Side-chain substitutions in a minibinder against a bacterial dUTPase

The target was deoxyuridine 5'-triphosphate nucleotidohydrolase (dUTPase) from Xanthomonas oryzae pv. oryzae, an enzyme that hydrolyzes dUTP to dUMP. The site was a patch of largely nonpolar strands bordered by loops carrying several charged residues.

Target sequence: MSTPTQSLQVKLLDPRFGDLWPLPAYATESSAGMDLRAALEAPMTLQPGDAALIPSGIAIHLADPQLCAVILPRSGLGHRHGIVLGNGTGLIDADYQGPLLISTWNRGREAFTIEPGDRIAQLVILPIVRAGLQVVDTFVDSARGAGGFGHTGVR

Starting minibinder, 71 residues: GTEEFFKKFEGYEDKKEYAKGLYEGIKKYLEERGISTTQLKQLYKYVKRSRLTKNEIASAFRYYLDFALNQ

Backbone model:
Amino acid sequence: MSTPTQSLQVKLLDPRFGDLWPLPAYATESSAGMDLRAALEAPMTLQPGDAALIPSGIAIHLADPQLCAVILPRSGLGHRHGIVLGNGTGLIDADYQGPLLISTWNRGREAFTIEPGDRIAQLVILPIVRAGLQVVDTFVDSARGAGGFGHTGVR
Amino acid sequence: GTEEFFKKFEGYEDKKEYAKGLYEGIKKYLEERGISTTQLKQLYKYVKRSRLTKNEIASAFRYYLDFALNQ
């Protein structure tokens, strides 16, 4: 079965979901992220260099501290139109329950217009490991040790 | 500073009045500093038609205020 194994609590904060807009979904069985839509009232034009904080119309609650979520650009919008995230990556902690807002930056050279409901970013759920620090003076040598760059030899 | 807006309206039970109070307070604060409020108005329109609770409204406006002050 290819059914997702992780349940995600979601609140639909914008009433257009379930009417004009489908619920967030993975585009294909192999998609790593769900598209996030711009919950705008009217079209918004970003000039080159402009940034805007755009509601996604949802909130989530991961609850499980072994998970995080990240908001990432859509590759097509990022590559072809320069529409990326102004905060680099939107990291979402497991206990965050507030509205998801998309920091959107036009790094491109031309104006770009975002319409209400446009898919402008994606949401990815990731497992994480929290580290406890063990401070040491030395490491027990691995096969690689400190030799990170390989030896090619001249022969 | 800026926490004053959120404290001032904390006792409002009607979330529409709460949102309006926050919007107007933040708008004045940004205008006094020469910061555009066009995007704030967009956020307020969204908040009014949304299903956000008071706490979610506060969260959105706090995030926006931080965003606007650092642009």
């Amino acid at each position: 079965m290819s059914t997702p194994t992780q349940s995600l609590q979601v609140k639909l904060l914008d009433p257009r979901f379930g009417d004009l807009w489908p619920l967030p979904a993975y585009a294909t069985e192999s998609s790593a992220g769900m598209d996030l839509r711009a919950a705008l009232e009217a079209p918004m034009t970003l000039q080159p260099g402009d940034a805007a904080l755009i509601p996604s119309g949802i909130a989530i609650h991961l609850a499980d501290p072994q998970l995080c979520a990240v908001i990432l650009p859509r590759s097509g919008l990022g590559h072809r139109h320069g529409i990326v995230l102004g905060n680099g990556t939107g990291l979402i902690d497991a206990d965050y329950q507030g509205p998801l807002l998309i920091s959107t930056w036009n790094r491109g050279r031309e104006a770009f217009t975002i319409e209400p409901g446009d898919r402008i970013a994606q949401l990815v759920i990731l497992p994480i490991v929290r580290a406890g620090l063990q401070v040491v003076d030395t490491f027990v040598d691995s096969a690689r040790g400190a030799g990170g760059f390989g030896h090619t030899g001249v022969r | 500073g800026t926490e004053e807006f959120f404290k001032k309206f904390e006792g409002y039970e009607d979330k529409k009045e709460y949102a309006k109070g926050l919007y107007e307070g933040i708008k004045k604060y940004l205008e006094e500093r020469g910061i555009s409020t066009t995007q704030l108005k967009q956020l307020y329109k969204y908040v009014k038609r949304s299903r956000l609770t008071k706490n979610e409204i506060a969260s959105a406006f706090r995030y926006y205020l931080d965003f606007a002050l650092n642009q």

All structures and shifts in binding described here came from computation, and none was checked by experiment. Each variant was built on the best design so far, the incumbent, and compared with it. Substituted residues always belong to the binder.

1. Methionine in place of Gln42, with phenylalanine in place of Ala60, was predicted to be deleterious. Both original residues had only grazed the target. Met42, in helix 3, now rested on target Met44, and Phe60, in helix 4, on target Pro55 and Leu101. Although further contacts formed, binder Arg51 lost its hydrogen bond to the backbone of target Leu12, and binder Tyr63 left target Leu53. These losses may have outweighed the added packing.

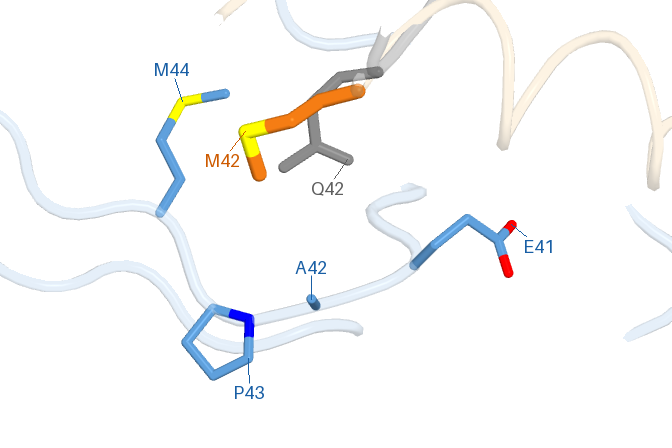
Methionine in place of Gln42 beside target Glu41 to Met44, with the old side chain gray, the new one orange and target residues blue. These views use one predicted model apiece and draw its polar contacts as dashes; the text counts only contacts that most of the models share.

2. Alanine in place of Gly21, methionine in place of Gln42 and arginine in place of Gln71 were together predicted to be strongly deleterious. Position 21, in helix 2, made no lasting target contact, while Met42 met target Met44 and the terminal Arg71 met target Ala51. Binder Tyr46 shifted from target Asp14 and Ala39 toward Leu13 and Gly57, and binder Arg51 again lost its bond to target Leu12. The rearrangement may have been costly, but no single substitution could be blamed.

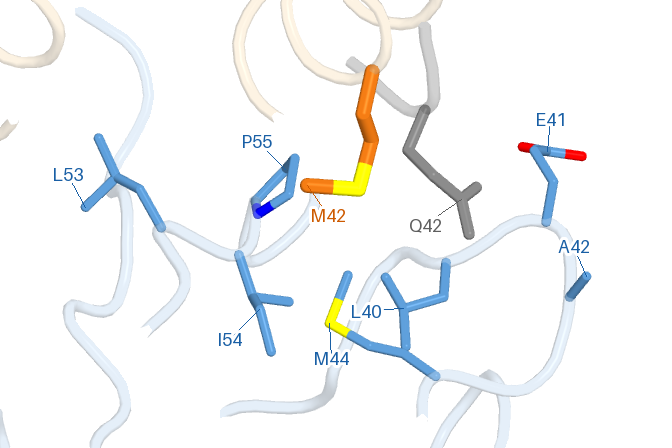
Methionine in place of Gln42, with target residues including Glu41, Met44 and Leu53.

3. A variant with asparagine in place of Lys45 and isoleucine in place of Arg51 was also predicted to be strongly deleterious. Asn45, in helix 3, gave up a faint contact with target Glu41. In the following loop, Ile51 still touched target Leu13 but lacked arginine's contact with target Pro15 and the hydrogen bonds to the target backbone at Leu12 and Leu13. Binder Tyr46 shifted here too. A branched side chain at 51 may have distorted the loop, though its effect was not isolated.

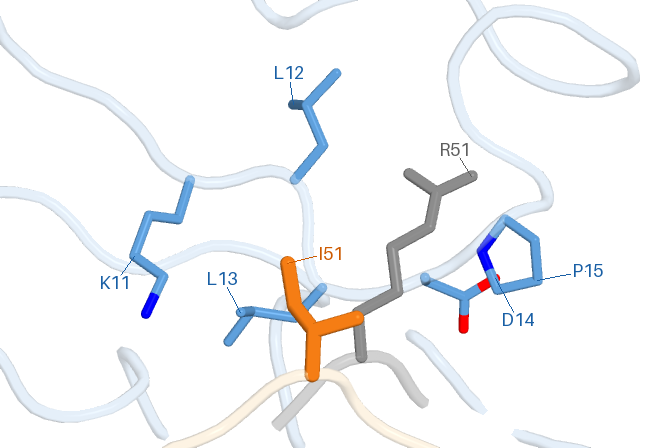
Isoleucine in place of Arg51 beside target Lys11 to Pro15.

4. Combining glycine in place of Lys45, aspartate in place of Thr53 and tyrosine in place of Glu56 was predicted to be strongly deleterious. No reliable bound arrangement emerged, leaving only the old contacts as clues. Glu56, in helix 4, had formed a salt bridge with target Lys11, which the loop residue Thr53 also brushed. Tyrosine lacks the negative charge, and glycine tends to destabilize helices, so either could have contributed.

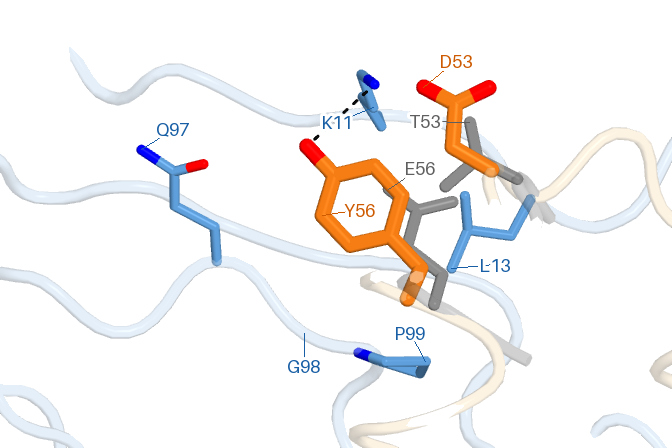
Tyrosine in place of Glu56 and aspartate in place of Thr53, near target Lys11, Leu13 and Pro99.

5. Alanine in place of Gln39 was, on its own, predicted to be strongly deleterious. From helix 3, the glutamine had hydrogen-bonded to the backbone of target Ala51 and Leu53 and lain against target Ala52. With alanine, the binder could not be placed with confidence. A methyl group probably offered too little reach and polarity for this exposed stretch of strand.

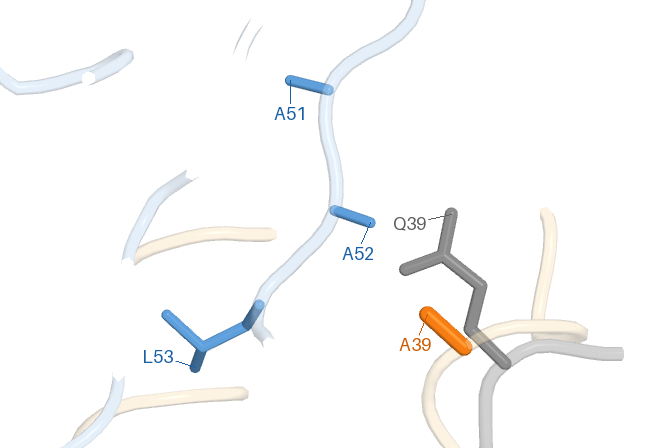
Alanine in place of Gln39 beside target Ala51, Ala52 and Leu53.

6. Glutamine in place of Tyr63 was predicted to be beneficial. The tyrosine, in helix 4, had leaned on target Leu53 and Leu101. Glutamine kept the Leu101 contact and added a hydrogen bond to target Tyr96, suggesting that a flexible polar group suited this spot better than a large ring. This variant became the incumbent.

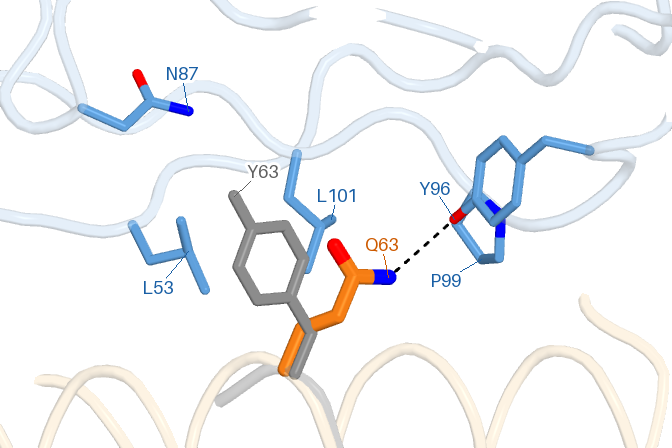
Glutamine in place of Tyr63 among target Leu53, Tyr96 and Leu101.

7. On the new incumbent, methionine in place of Gln42 with phenylalanine in place of Ala60 was predicted to be deleterious. Phe60 covered target Pro55, Pro99 and Leu101, but Met42 only skimmed the surface. Binder Arg51 lost its bond to target Leu12, binder Leu52 left target Pro99, and binder Arg49 approached the like charge of target Arg16. The gain at position 60 was plausibly offset by these changes.

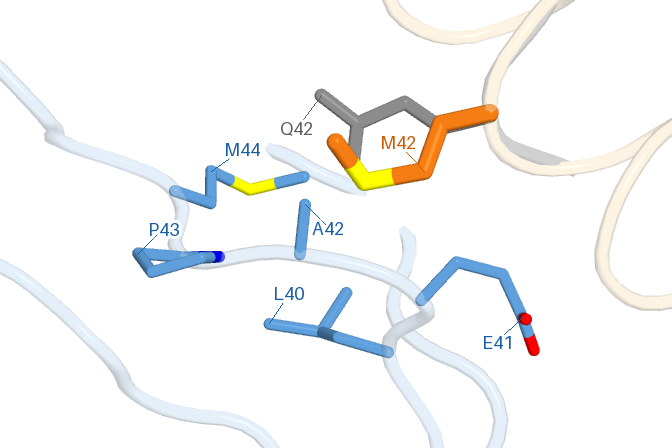
Methionine in place of Gln42 beside target Leu40 to Met44.

8. Tyrosine in place of Gln42, arginine in place of Lys45 and isoleucine in place of Tyr64 were jointly predicted to be neutral. Tyr42 lay along target Ala42, Pro43 and Met44 and hydrogen-bonded to the Pro43 backbone. Arg45 retained contact with target Glu41, as did Ile64, in helix 4, with target Leu53. The extra contacts brought no evident advantage, and the incumbent stayed.

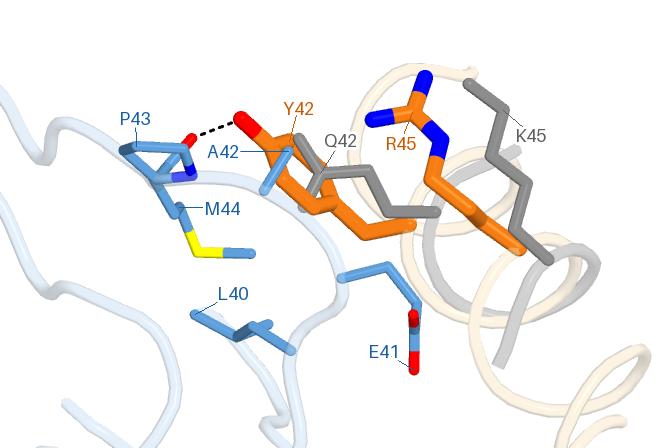
Tyrosine in place of Gln42 and arginine in place of Lys45, beside target Leu40 to Met44.

9. Isoleucine in place of Phe5, methionine in place of Gln42 and glutamine in place of Tyr64 were predicted to be slightly beneficial as a set. Position 5, in helix 1, had no persistent target contact before or after. Met42 settled against target Met44, while Gln64 kept only a trace of tyrosine's contact with target Leu53. The contacts did not clearly explain the small gain, but all three substitutions were carried forward.

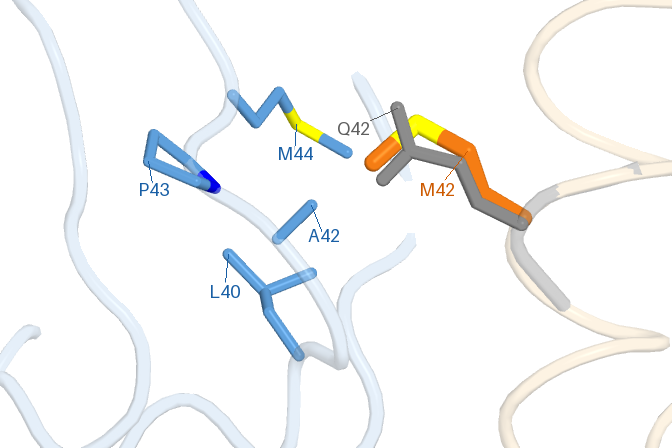
Methionine in place of Gln42 near target Leu40, Ala42, Pro43 and Met44.

10. Pairing methionine in place of Leu52 with phenylalanine in place of Ala60 was predicted to be beneficial, and both were kept. Met52 preserved the loop's contacts with target Leu13 and Pro99, and Phe60 reached target Pro55 and Leu101. Binder Leu43 also met target Pro55, while binder Gln64 closed on target Leu53 and hydrogen-bonded to its backbone. Phe60 had appeared in two unfavorable variants, so its value may have depended on its surroundings. Flexible Met52 perhaps helped accommodate the ring, although neither was tested alone.

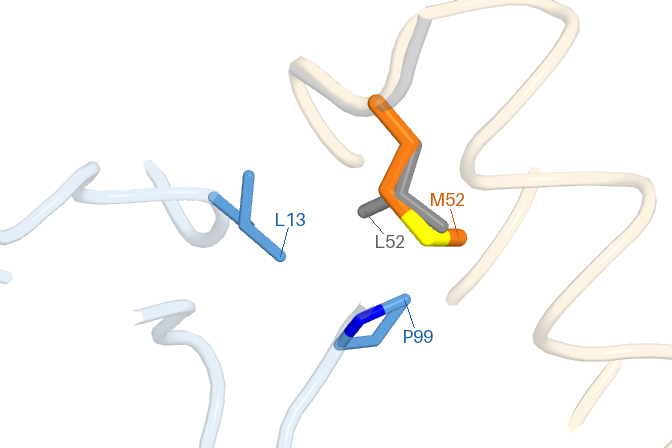
Methionine in place of Leu52 beside target Leu13 and Pro99.

11. Lysine in place of Arg49, with tyrosine in place of Gln64, was predicted to be neutral. Lysine maintained the salt bridge from helix 3 to target Glu41. Tyrosine lost the hydrogen bond to target Leu53 but still lay against that residue, its larger surface possibly compensating. Neither substitution was adopted.

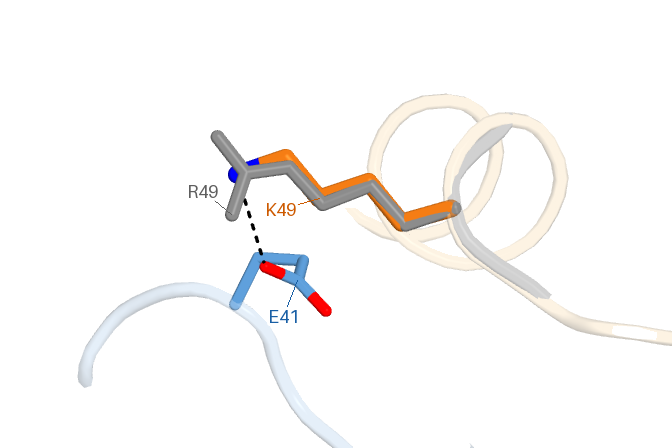
Lysine in place of Arg49 beside target Glu41.

12. Aspartate in place of Glu56 was predicted to be neutral and was not retained. The shorter side chain still paired with target Lys11 and touched target Pro99, suggesting that charge mattered more than length.

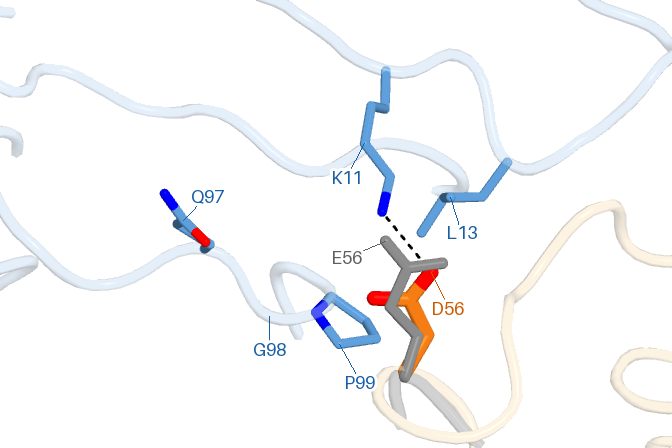
Aspartate in place of Glu56 near target Lys11, Gly98 and Pro99.

13. With methionine in place of Arg51, the effect was predicted to be neutral, leaving the incumbent unchanged. Methionine stretched along target Leu12 to Pro15 and kept the main-chain hydrogen bond with target Leu13, although binder Arg49 moved near target Arg16. The incumbent's Arg51 already lacked the bond to target Leu12, so a long, unbranched, uncharged residue could apparently fill its remaining role.

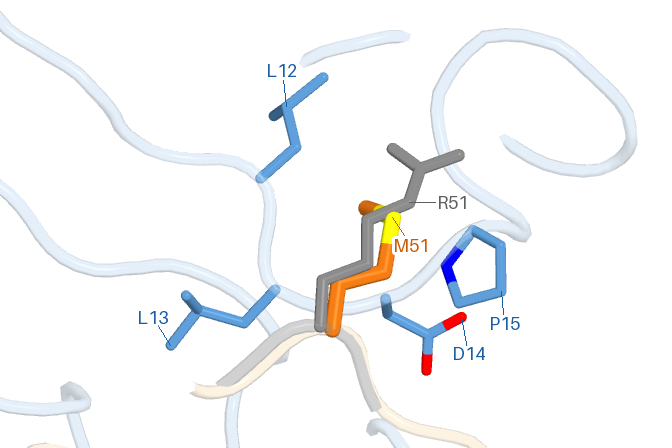
Methionine in place of Arg51 beside target Leu12 to Pro15.

14. Arginine in place of Lys15, asparagine in place of Gln39 and aspartate in place of Glu56 were together predicted to be neutral, and none was kept. Position 15, in helix 2, stayed off the interface, and Asp56 held the salt bridge to target Lys11. Asn39 exchanged the contacts with target Ala51 and Ala52 for one with target Met44. Binder Met42 and Tyr46 gained contact with target Glu41 as binder Lys45 lost it. Glutamine's hydrogen bond thus seemed dispensable here, perhaps because new packing made up for it.

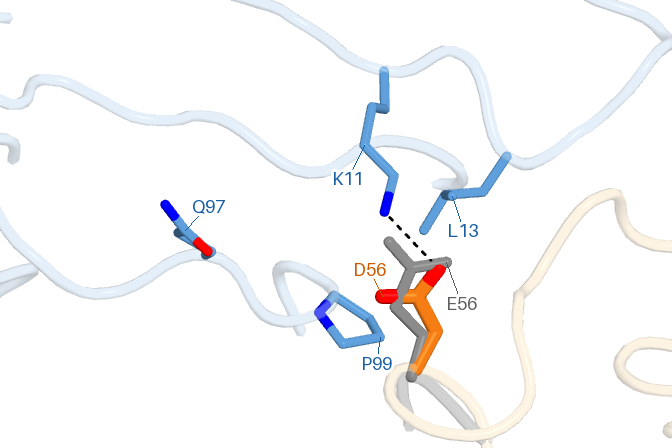
Aspartate in place of Glu56 near target Lys11, Leu13, Gln97 and Pro99.

The best design was variant 10, which carried Ile5, Met42, Met52, Phe60, Gln63 and Gln64 and was predicted to bind far better than the start.

Final sequence: GTEEIFKKFEGYEDKKEYAKGLYEGIKKYLEERGISTTQLKMLYKYVKRSRMTKNEIASFFRQQLDFALNQ

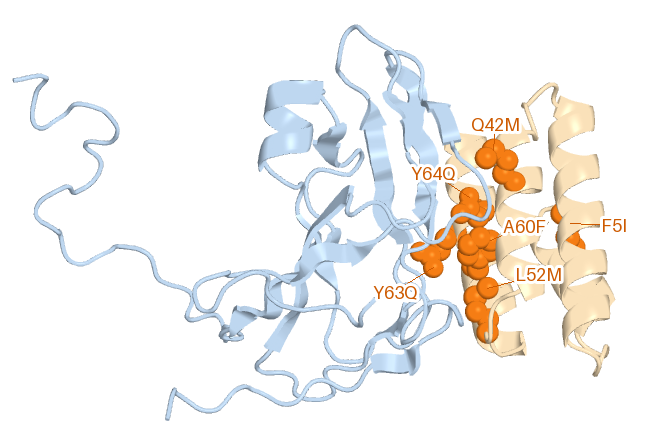
The final complex, with the target pale blue, the binder pale orange and side chains that differ from the start as orange spheres.

Against this target, the predictions favored an interface carried by helices 3 and 4 and the loop between them. Nonpolar and aromatic binder residues covered the hydrophobic surface: Met42 on target Met44; Leu43, Tyr46 and Phe60 around target Pro55; Met52 on target Leu13 and Pro99; and Phe67 along target Ala51 to Leu53. Amide side chains suited binder positions 39 and 63, the latter reaching target Tyr96, while position 64 was more permissive. Charge pairing appeared to suit the rim, with either acidic residue at binder position 56 facing target Lys11, and arginine or lysine at 49 facing target Glu41. Binder position 51 accepted long, unbranched side chains that preserved its backbone bond to target Leu13.

The predictions disfavored alanine at binder position 39, along with combinations that loosened the loop's hold, pulled binder Tyr46 off target Asp14 and Ala39, or removed the acid at 56 while putting glycine in helix 3. Added bulk at binder positions 42 and 60 was favored only in some combinations, so new packing was best judged together with the contacts it displaced.